Designing a minibinder against Patulibacter adenylate cyclase

The target is adenylate cyclase from Patulibacter, possibly a single domain of it: MATVADRHCFLFADLVGFTTLTANDGDDRAAEVAVGFFATVRELLPAHHAEEVKTLGDGVMLRCSDPVLATRLGLAIVDRHEDDSAPPVRVGIHSGPAVRRGDDWYGMTVNVAARLCSAAGGGEVLVSAATAEACGGDLAGLRFGDRRLHWLKNVDDPVPAHPVQAVERRPASIWCDGRSRRATPWRSGTGRGRARIQGATT

The starting binder has 80 residues: SIKEELREEKEILLEMLESGALQAYVEREGVVFQDETLLEFINSLASDDEEDEEESEEELKQKLRHARYLVRSVREAAAQ

Predicted complex (target, then binder):
Amino acid sequence: MATVADRHCFLFADLVGFTTLTANDGDDRAAEVAVGFFATVRELLPAHHAEEVKTLGDGVMLRCSDPVLATRLGLAIVDRHEDDSAPPVRVGIHSGPAVRRGDDWYGMTVNVAARLCSAAGGGEVLVSAATAEACGGDLAGLRFGDRRLHWLKNVDDPVPAHPVQAVERRPASIWCDGRSRRATPWRSGTGRGRARIQGATT
Amino acid sequence: SIKEELREEKEILLEMLESGALQAYVEREGVVFQDETLLEFINSLASDDEEDEEESEEELKQKLRHARYLVRSVREAAAQ
Repeated sequence: MATVADRHCFLFADLVGFTTLTANDGDDRAAEVAVGFFATVRELLPAHHAEEVKTLGDGVMLRCSDPVLATRLGLAIVDRHEDDSAPPVRVGIHSGPAVRRGDDWYGMTVNVAARLCSAAGGGEVLVSAATAEACGGDLAGLRFGDRRLHWLKNVDDPVPAHPVQAVERRPASIWCDGRSRRATPWRSGTGRGRARIQGATT
Repeated sequence: SIKEELREEKEILLEMLESGALQAYVEREGVVFQDETLLEFINSLASDDEEDEEESEEELKQKLRHARYLVRSVREAAAQ
């Protein structure tokens, strides 16, 4: 741990369209959805060695020292919250130096992670190029999509970032007494890889 | 003045848009603006009708940095 003591990965996640949910379905339903979202996130934290820094309305700020685990956590949050009756989750992840004061974290790294989350689409995990590079490239079970340059509000320089997709694992049907997992196909691409058959299917 | 500088950058970007160099760069690099299109960004830099919302000096400086970064990037790409 000493060799990565200053590395901080910040992950922001929130519910897309939460204000609309509140207006349409009322405060009780909105609160129920948000509480369920926070509970799901908290269940995922130990396995990813991540901590909750704070909640922000319908969103959450998380910190992790391992960029691979942070990225997998983002995918897990989106995957676990795949429920047709609730708003989709978006995730933004950025890594770099930051300053801890009390129980909170400050600095441009934190701000960029939050802004990437705001730029992500529903069900999307956006990971900064800095975070992807810190992962060291190839990762079993996930794929970084096409890099894009994001001009974000209140961020001076454009931020290169990738959408991230989980690579689907192969069934282990041939391994009746053993377990072997292998990701082969991927899910839908980086948003607009080609004319998506339909913005209408999901 | 920062507004004069913004107007100068807007003119350069419009020339680059007319020539196709800007669109080619944006498509190649996958440039994304938060909550606006490329044209909306360019128009926001300086407009005779854009005096309704007083933007802070800091907001104007950020727009200027973004515009200059984009102009420089397009010029460098065109020079290769």

Every structure and outcome described here comes from prediction rather than measurement.

Is it true that the binder's Q62→D mutant and the starting design bind about equally? Yes, their predicted binding is similar. In helix 4, Q62 rests against target N154 and hydrogen-bonds to the backbone of N154 and V155. The shorter aspartate keeps only the bond to N154, and a salt bridge from binder E29 to target R147 also disappears. These contacts seem dispensable, and the starting sequence remains the working design.

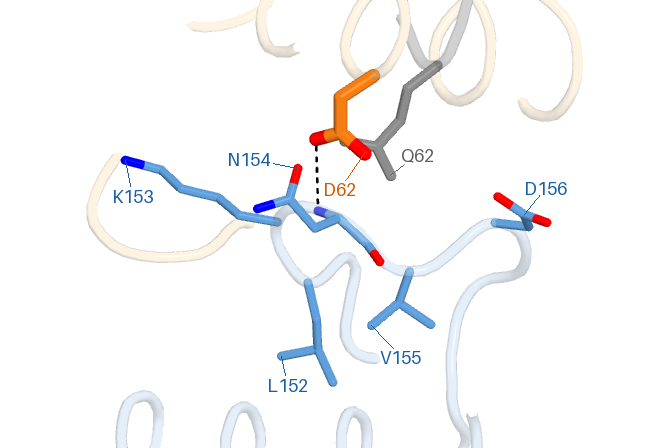
Q62→D, with the old side chain in gray, the new one in orange and target residues L152 to D156 in blue. These views use one predicted model apiece and draw its polar contacts as dashes; the text follows the consensus of the predictions, so the two can differ.

How does Q34→A change affinity for the target? It is predicted to lower it. Binder Q34, in the loop after strand 1, pairs its backbone with target W151, touches L152 and hydrogen-bonds to the backbone of K153. The mutant cannot be placed reliably on the target. Alanine can still make backbone bonds, so the missing side chain is the likely cause.

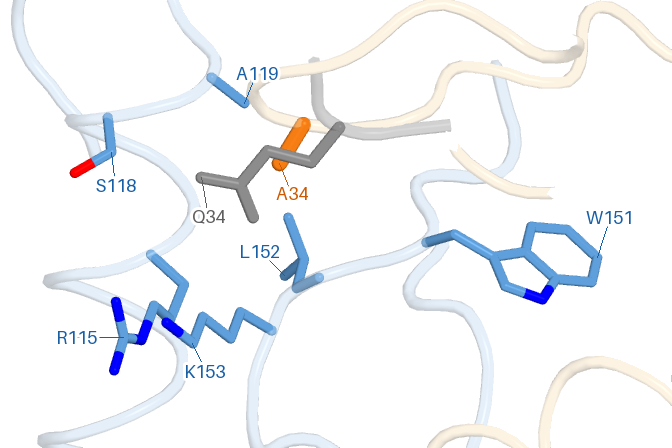
Q34→A beside target W151, L152 and K153.

Does F33→K favor or disfavor binding? It disfavors predicted binding. F33, in the binder's strand 1, lies against target W151, and with lysine there no dependable complex emerges. A flexible, charged chain is probably a poor substitute for an aromatic ring next to tryptophan.

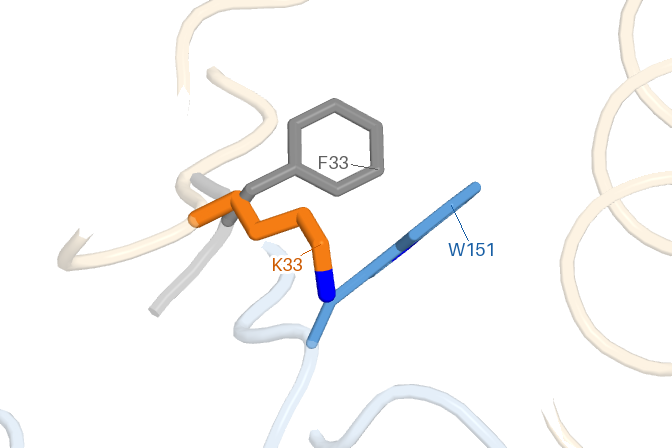
F33→K next to target W151.

In which direction, if any, does binding move with Q34→D + H66→N? Downward, the prediction says, with no clear binding arrangement. The mutations shorten both the binder's loop glutamine and its helix 4 histidine, which touches target W151 and hydrogen-bonds to the backbone of V155 and D156. Lost reach is a plausible reason, but this mutant cannot show at which position.

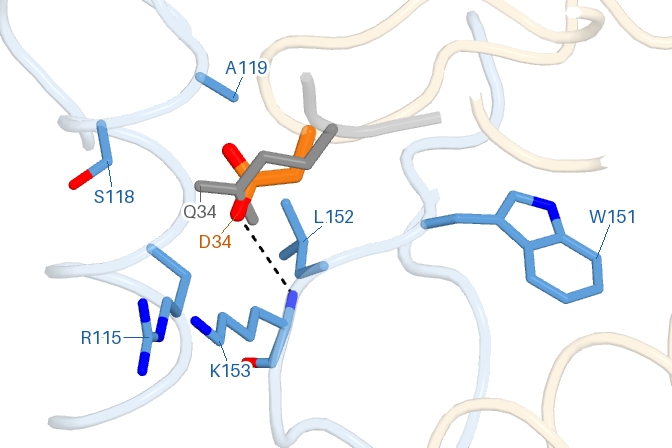
The Q34→D mutation, with target R115, A119 and W151 to K153.

Would the G30→R mutant bind better or worse than the working design? It is predicted to bind better. Glycine, just before the binder's strand 1, offers only a backbone hydrogen bond to target L149. Arginine keeps that bond, lies against target D146 and R148, and forms a salt bridge with D146. The added surface and charge pairing probably account for the gain, and G30→R joins the working design.

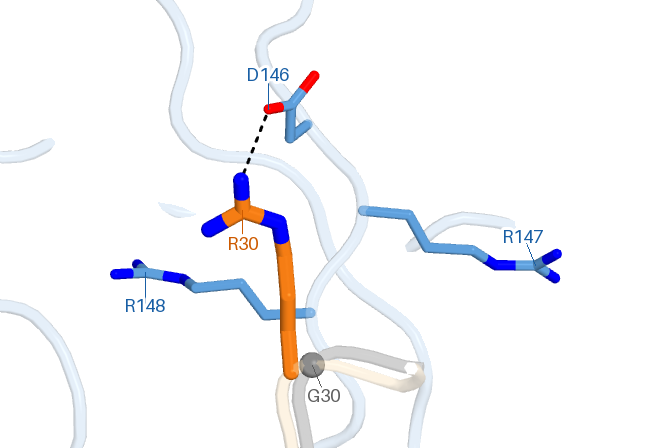
G30→R alongside target D146, R147 and R148.

Is it true that the F33→A mutant binds about as well as this working design? No, its predicted binding is far worse. Alanine removes the ring that meets target W151, and the binder no longer has a well-defined position. Since a small neutral residue and lysine both do harm, the loss of phenylalanine itself appears to matter.

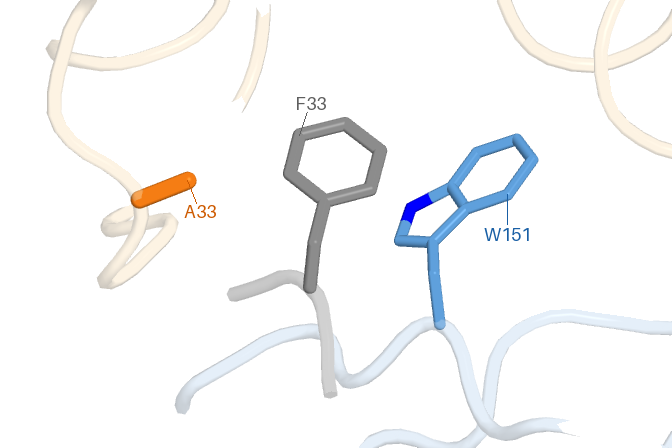
F33→A near target W151, with the mutant overlaid on the earlier design's pose.

What does V32→S + Q62→W do to affinity? It sharply lowers the expected affinity, leaving no trustworthy model of the complex. Binder V32 contacts target R148 and H150 while its backbone pairs with L149 and W151. Serine offers less nonpolar surface and is less inclined to form a strand, while tryptophan at binder position 62 may crowd the target loop around N154. Either or both could be responsible.

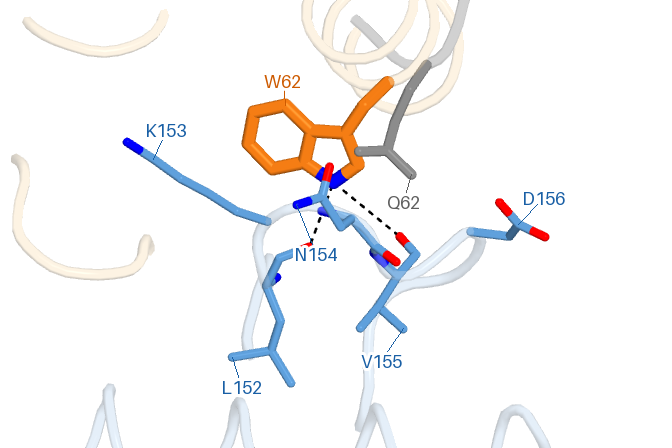
The Q62→W mutation, with target residues L152 to D156.

Does H66→N alone help or hinder binding? In the prediction it does neither, and it is not kept. Asparagine only grazes target W151, V155 and D156, giving up the histidine's packing and hydrogen bonds, and binder Q62 loses its bond to the backbone of target N154. This tolerance points toward Q34→D as the trouble in the earlier pair, although that mutant lacked G30→R.

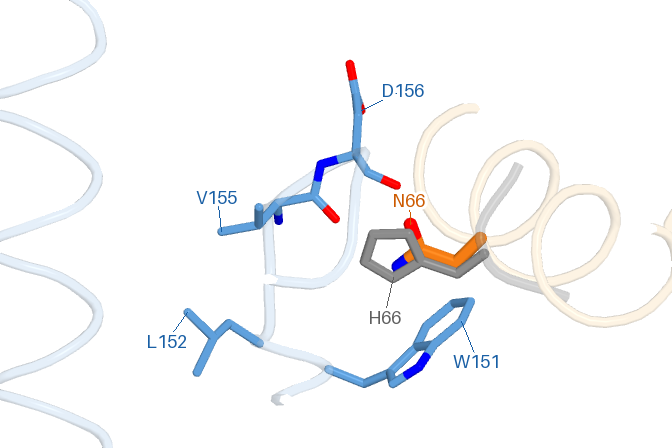
H66→N among target W151, L152, V155 and D156.

Which way, if at all, does Y69→R + L70→S shift binding? Steeply downward in the prediction, with no convincing placement on the target. Both original residues, in the binder's helix 4, press against target W151, and Y69 also meets target P158. Making both more polar may strip the tryptophan of its hydrophobic cover, though the pair does not separate their effects.

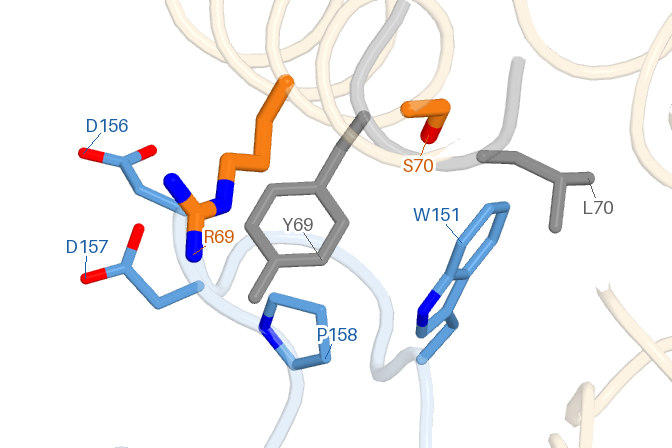
Y69→R + L70→S facing target W151 and D156 to P158.

Would V31→F bind better or worse than the working design? Worse, as modelled. At this strand 1 position, phenylalanine keeps valine's contacts with target L149 and W151 and also reaches P158. Elsewhere, binder Q34 loses its bond to the backbone of target K153, while binder H66 trades packing against target D156 for a hydrogen bond to W151. The bulky ring may disturb the surrounding fit more than its extra contact is worth.

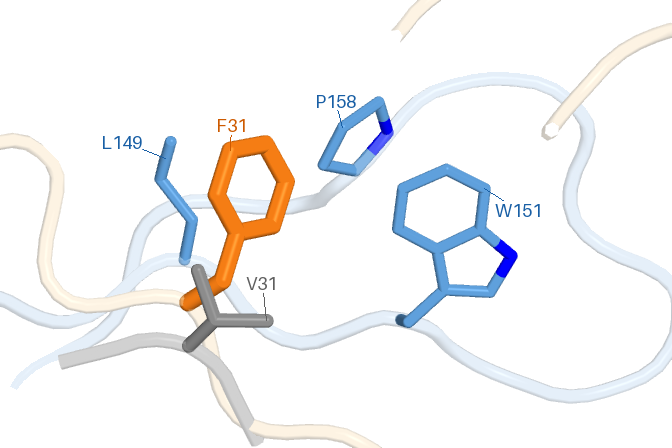
V31→F with target L149, W151 and P158.

Is it fair to say that Q62→E binds about as well as the working design? Yes, the two are predicted to be comparable. Glutamate retains the hydrogen bond to the backbone of target N154, but loses glutamine's packing there and its bond to target D156. As with aspartate, fewer contacts seem to cost little, and the binder keeps Q62.

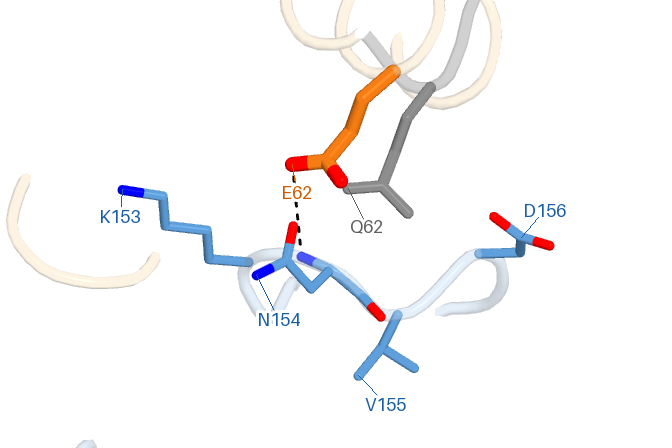
Q62→E beside target residues K153 to D156.

How does R65→S affect affinity? It probably leaves it unchanged, going by the prediction. R65, in the binder's helix 4, leans on target D156 and forms a salt bridge with it, whereas serine hardly reaches it. Such ion pairs can be worth little when water competes for both charges, which may apply here. The mutation is not carried forward.

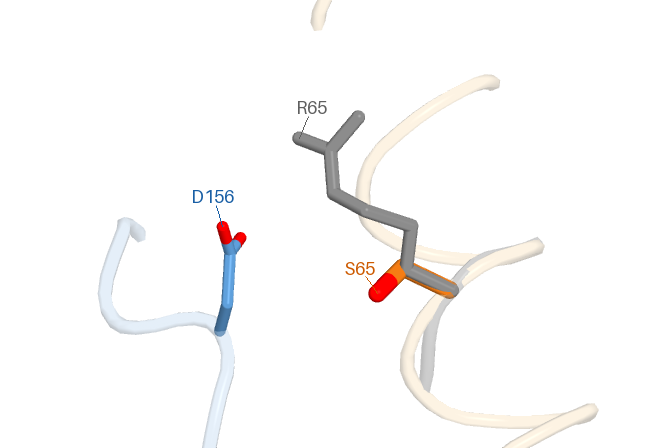
R65→S near target D156, with the old binder overlaid on the new pose.

Does H66→R work for or against binding? Neither, according to the prediction. Arginine still touches target W151 and hydrogen-bonds to the backbone of V155, exchanging the contacts with D156 for a bond to the backbone of L152. Binder position 66 appears to accept both short and long polar residues, and histidine stays.

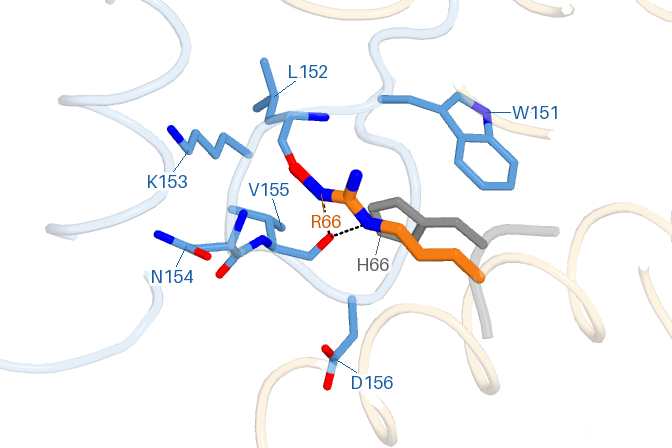
H66→R along target residues W151 to D156.

In which direction, if any, does Y69→A move binding? There is no predicted shift, so tyrosine is retained. Alanine still contacts target W151 but not P158. Meanwhile, binder H66 gains a bond to the backbone of target L152, and binder Q62 loses its bond to target N154. The tyrosine ring seems to add little overall.

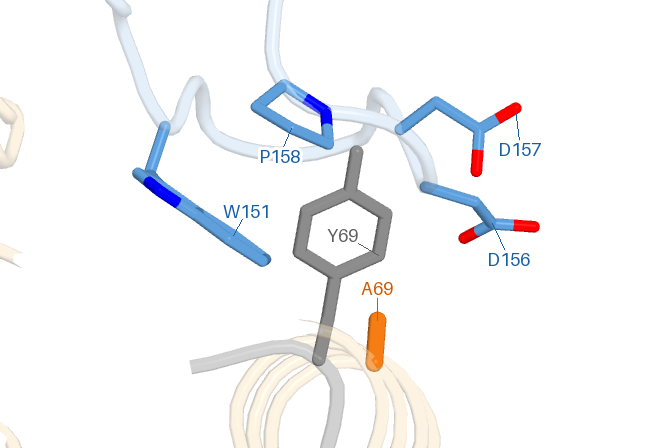
Y69→A opposite target W151 and D156 to P158.

Would Y69→R alone bind better or worse than the working design? It is expected to bind better. Arginine preserves the contacts with target W151 and P158 and adds a salt bridge to D157, so a long chain with a positive tip appears to suit this partly nonpolar, partly acidic patch. That implicates L70→S, alone or in combination, in the earlier double mutant's large drop. The working design now carries G30→R + Y69→R.

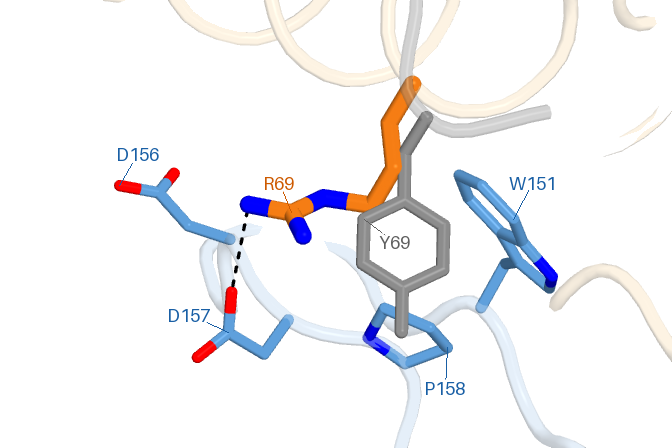
Y69→R with target W151, D156, D157 and P158.

Is it true that Q34→E + D35→N leaves binding about the same? No, predicted binding improves. Binder E34 keeps glutamine's contacts with target A119, W151 and K153, touches L152 and forms a salt bridge with R115. Next along the binder's loop, N35 hydrogen-bonds to the backbone of target S118, a residue that aspartate only brushes. Binder Q62 also regains its bond to the backbone of target V155. Either mutation could supply the benefit, and both enter the working design.

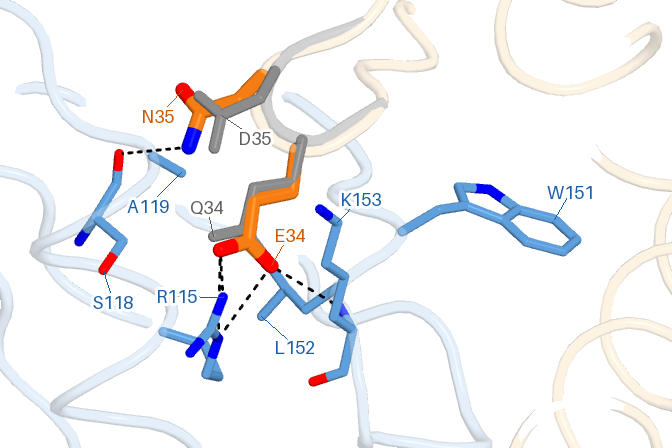
Q34→E + D35→N among target R115, S118, A119 and W151 to K153.

How does E29→L + F33→L change affinity? Computed affinity falls a long way, and no reliable complex is found. Binder E29, in helix 2, makes only glancing contact with target L149, while binder F33 sits against target W151. The earlier losses at position 33 make F33→L the stronger suspect, but neither mutation is tested alone.

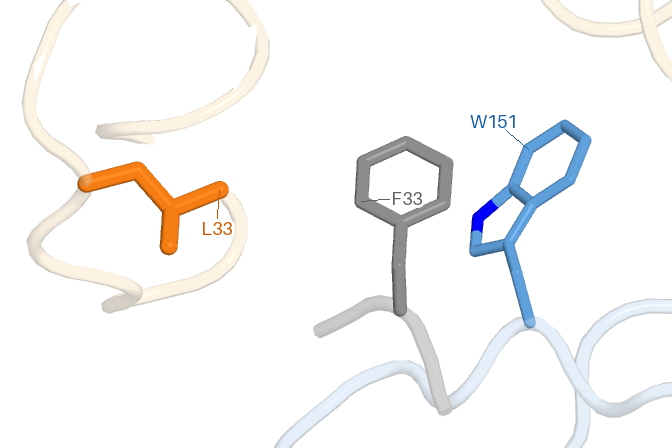
The F33→L mutation near target W151, with the mutant overlaid on the earlier design's pose.

Does V31→I favor or disfavor binding? It favors binding in the prediction and is kept. In the working design, binder V31 touches only target W151, whereas isoleucine also reaches L149, although binder R30 loses its packing against target D146. Isoleucine shares valine's strand-friendly branching and adds just one carbon, so it plausibly fills the space without the disturbance seen with phenylalanine.

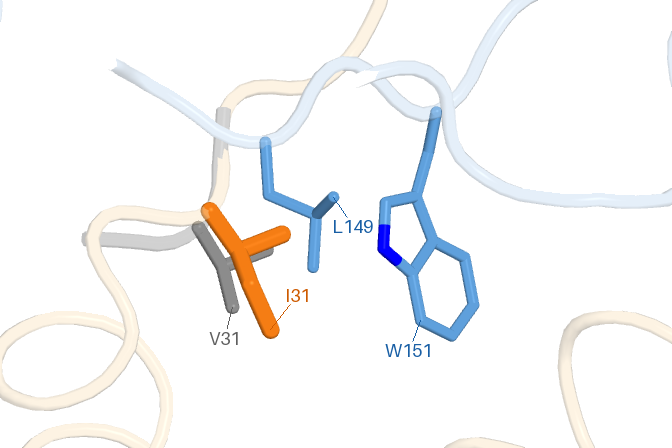
V31→I beside target L149 and W151, with the old binder overlaid on the new pose.

The best design overall carries G30→R + V31→I + Q34→E + D35→N + Y69→R. It is predicted to bind far better than the starting design, and its interface is modelled with confidence.

Its sequence is: SIKEELREEKEILLEMLESGALQAYVERERIVFENETLLEFINSLASDDEEDEEESEEELKQKLRHARRLVRSVREAAAQ

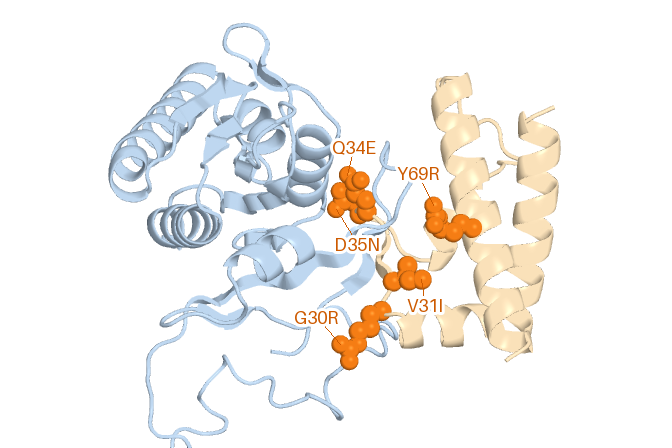
The final complex, with the target in pale blue, the binder in pale orange and the side chains that differ from the start as orange spheres.

What does this target want from a binder? The predictions favor a segment, binder residues 30 to 34, that pairs its backbone with target L149 and W151, together with side chains that gather around that tryptophan. They prefer isoleucine at binder position 31 and phenylalanine at 33. Nonpolar V32 and L70 also look worth keeping, though that evidence comes from double mutants.

Around this core, the predictions favor long, charged side chains: arginine at binder position 69 for target D157, and glutamate at 34 for target R115, accompanied by asparagine at 35 for target S118. Arginine is also preferred to glycine at 30, where it finally rests against target R148 without its earlier salt bridge. Binder positions 62, 65 and 66 tolerate the polar replacements tried singly, despite their modelled hydrogen bonds and ion pairing.

The predictions argue against replacing binder F33, placing a bulky ring at 31 or shortening the side chain at 34, and, less certainly, against serine at 32 or 70.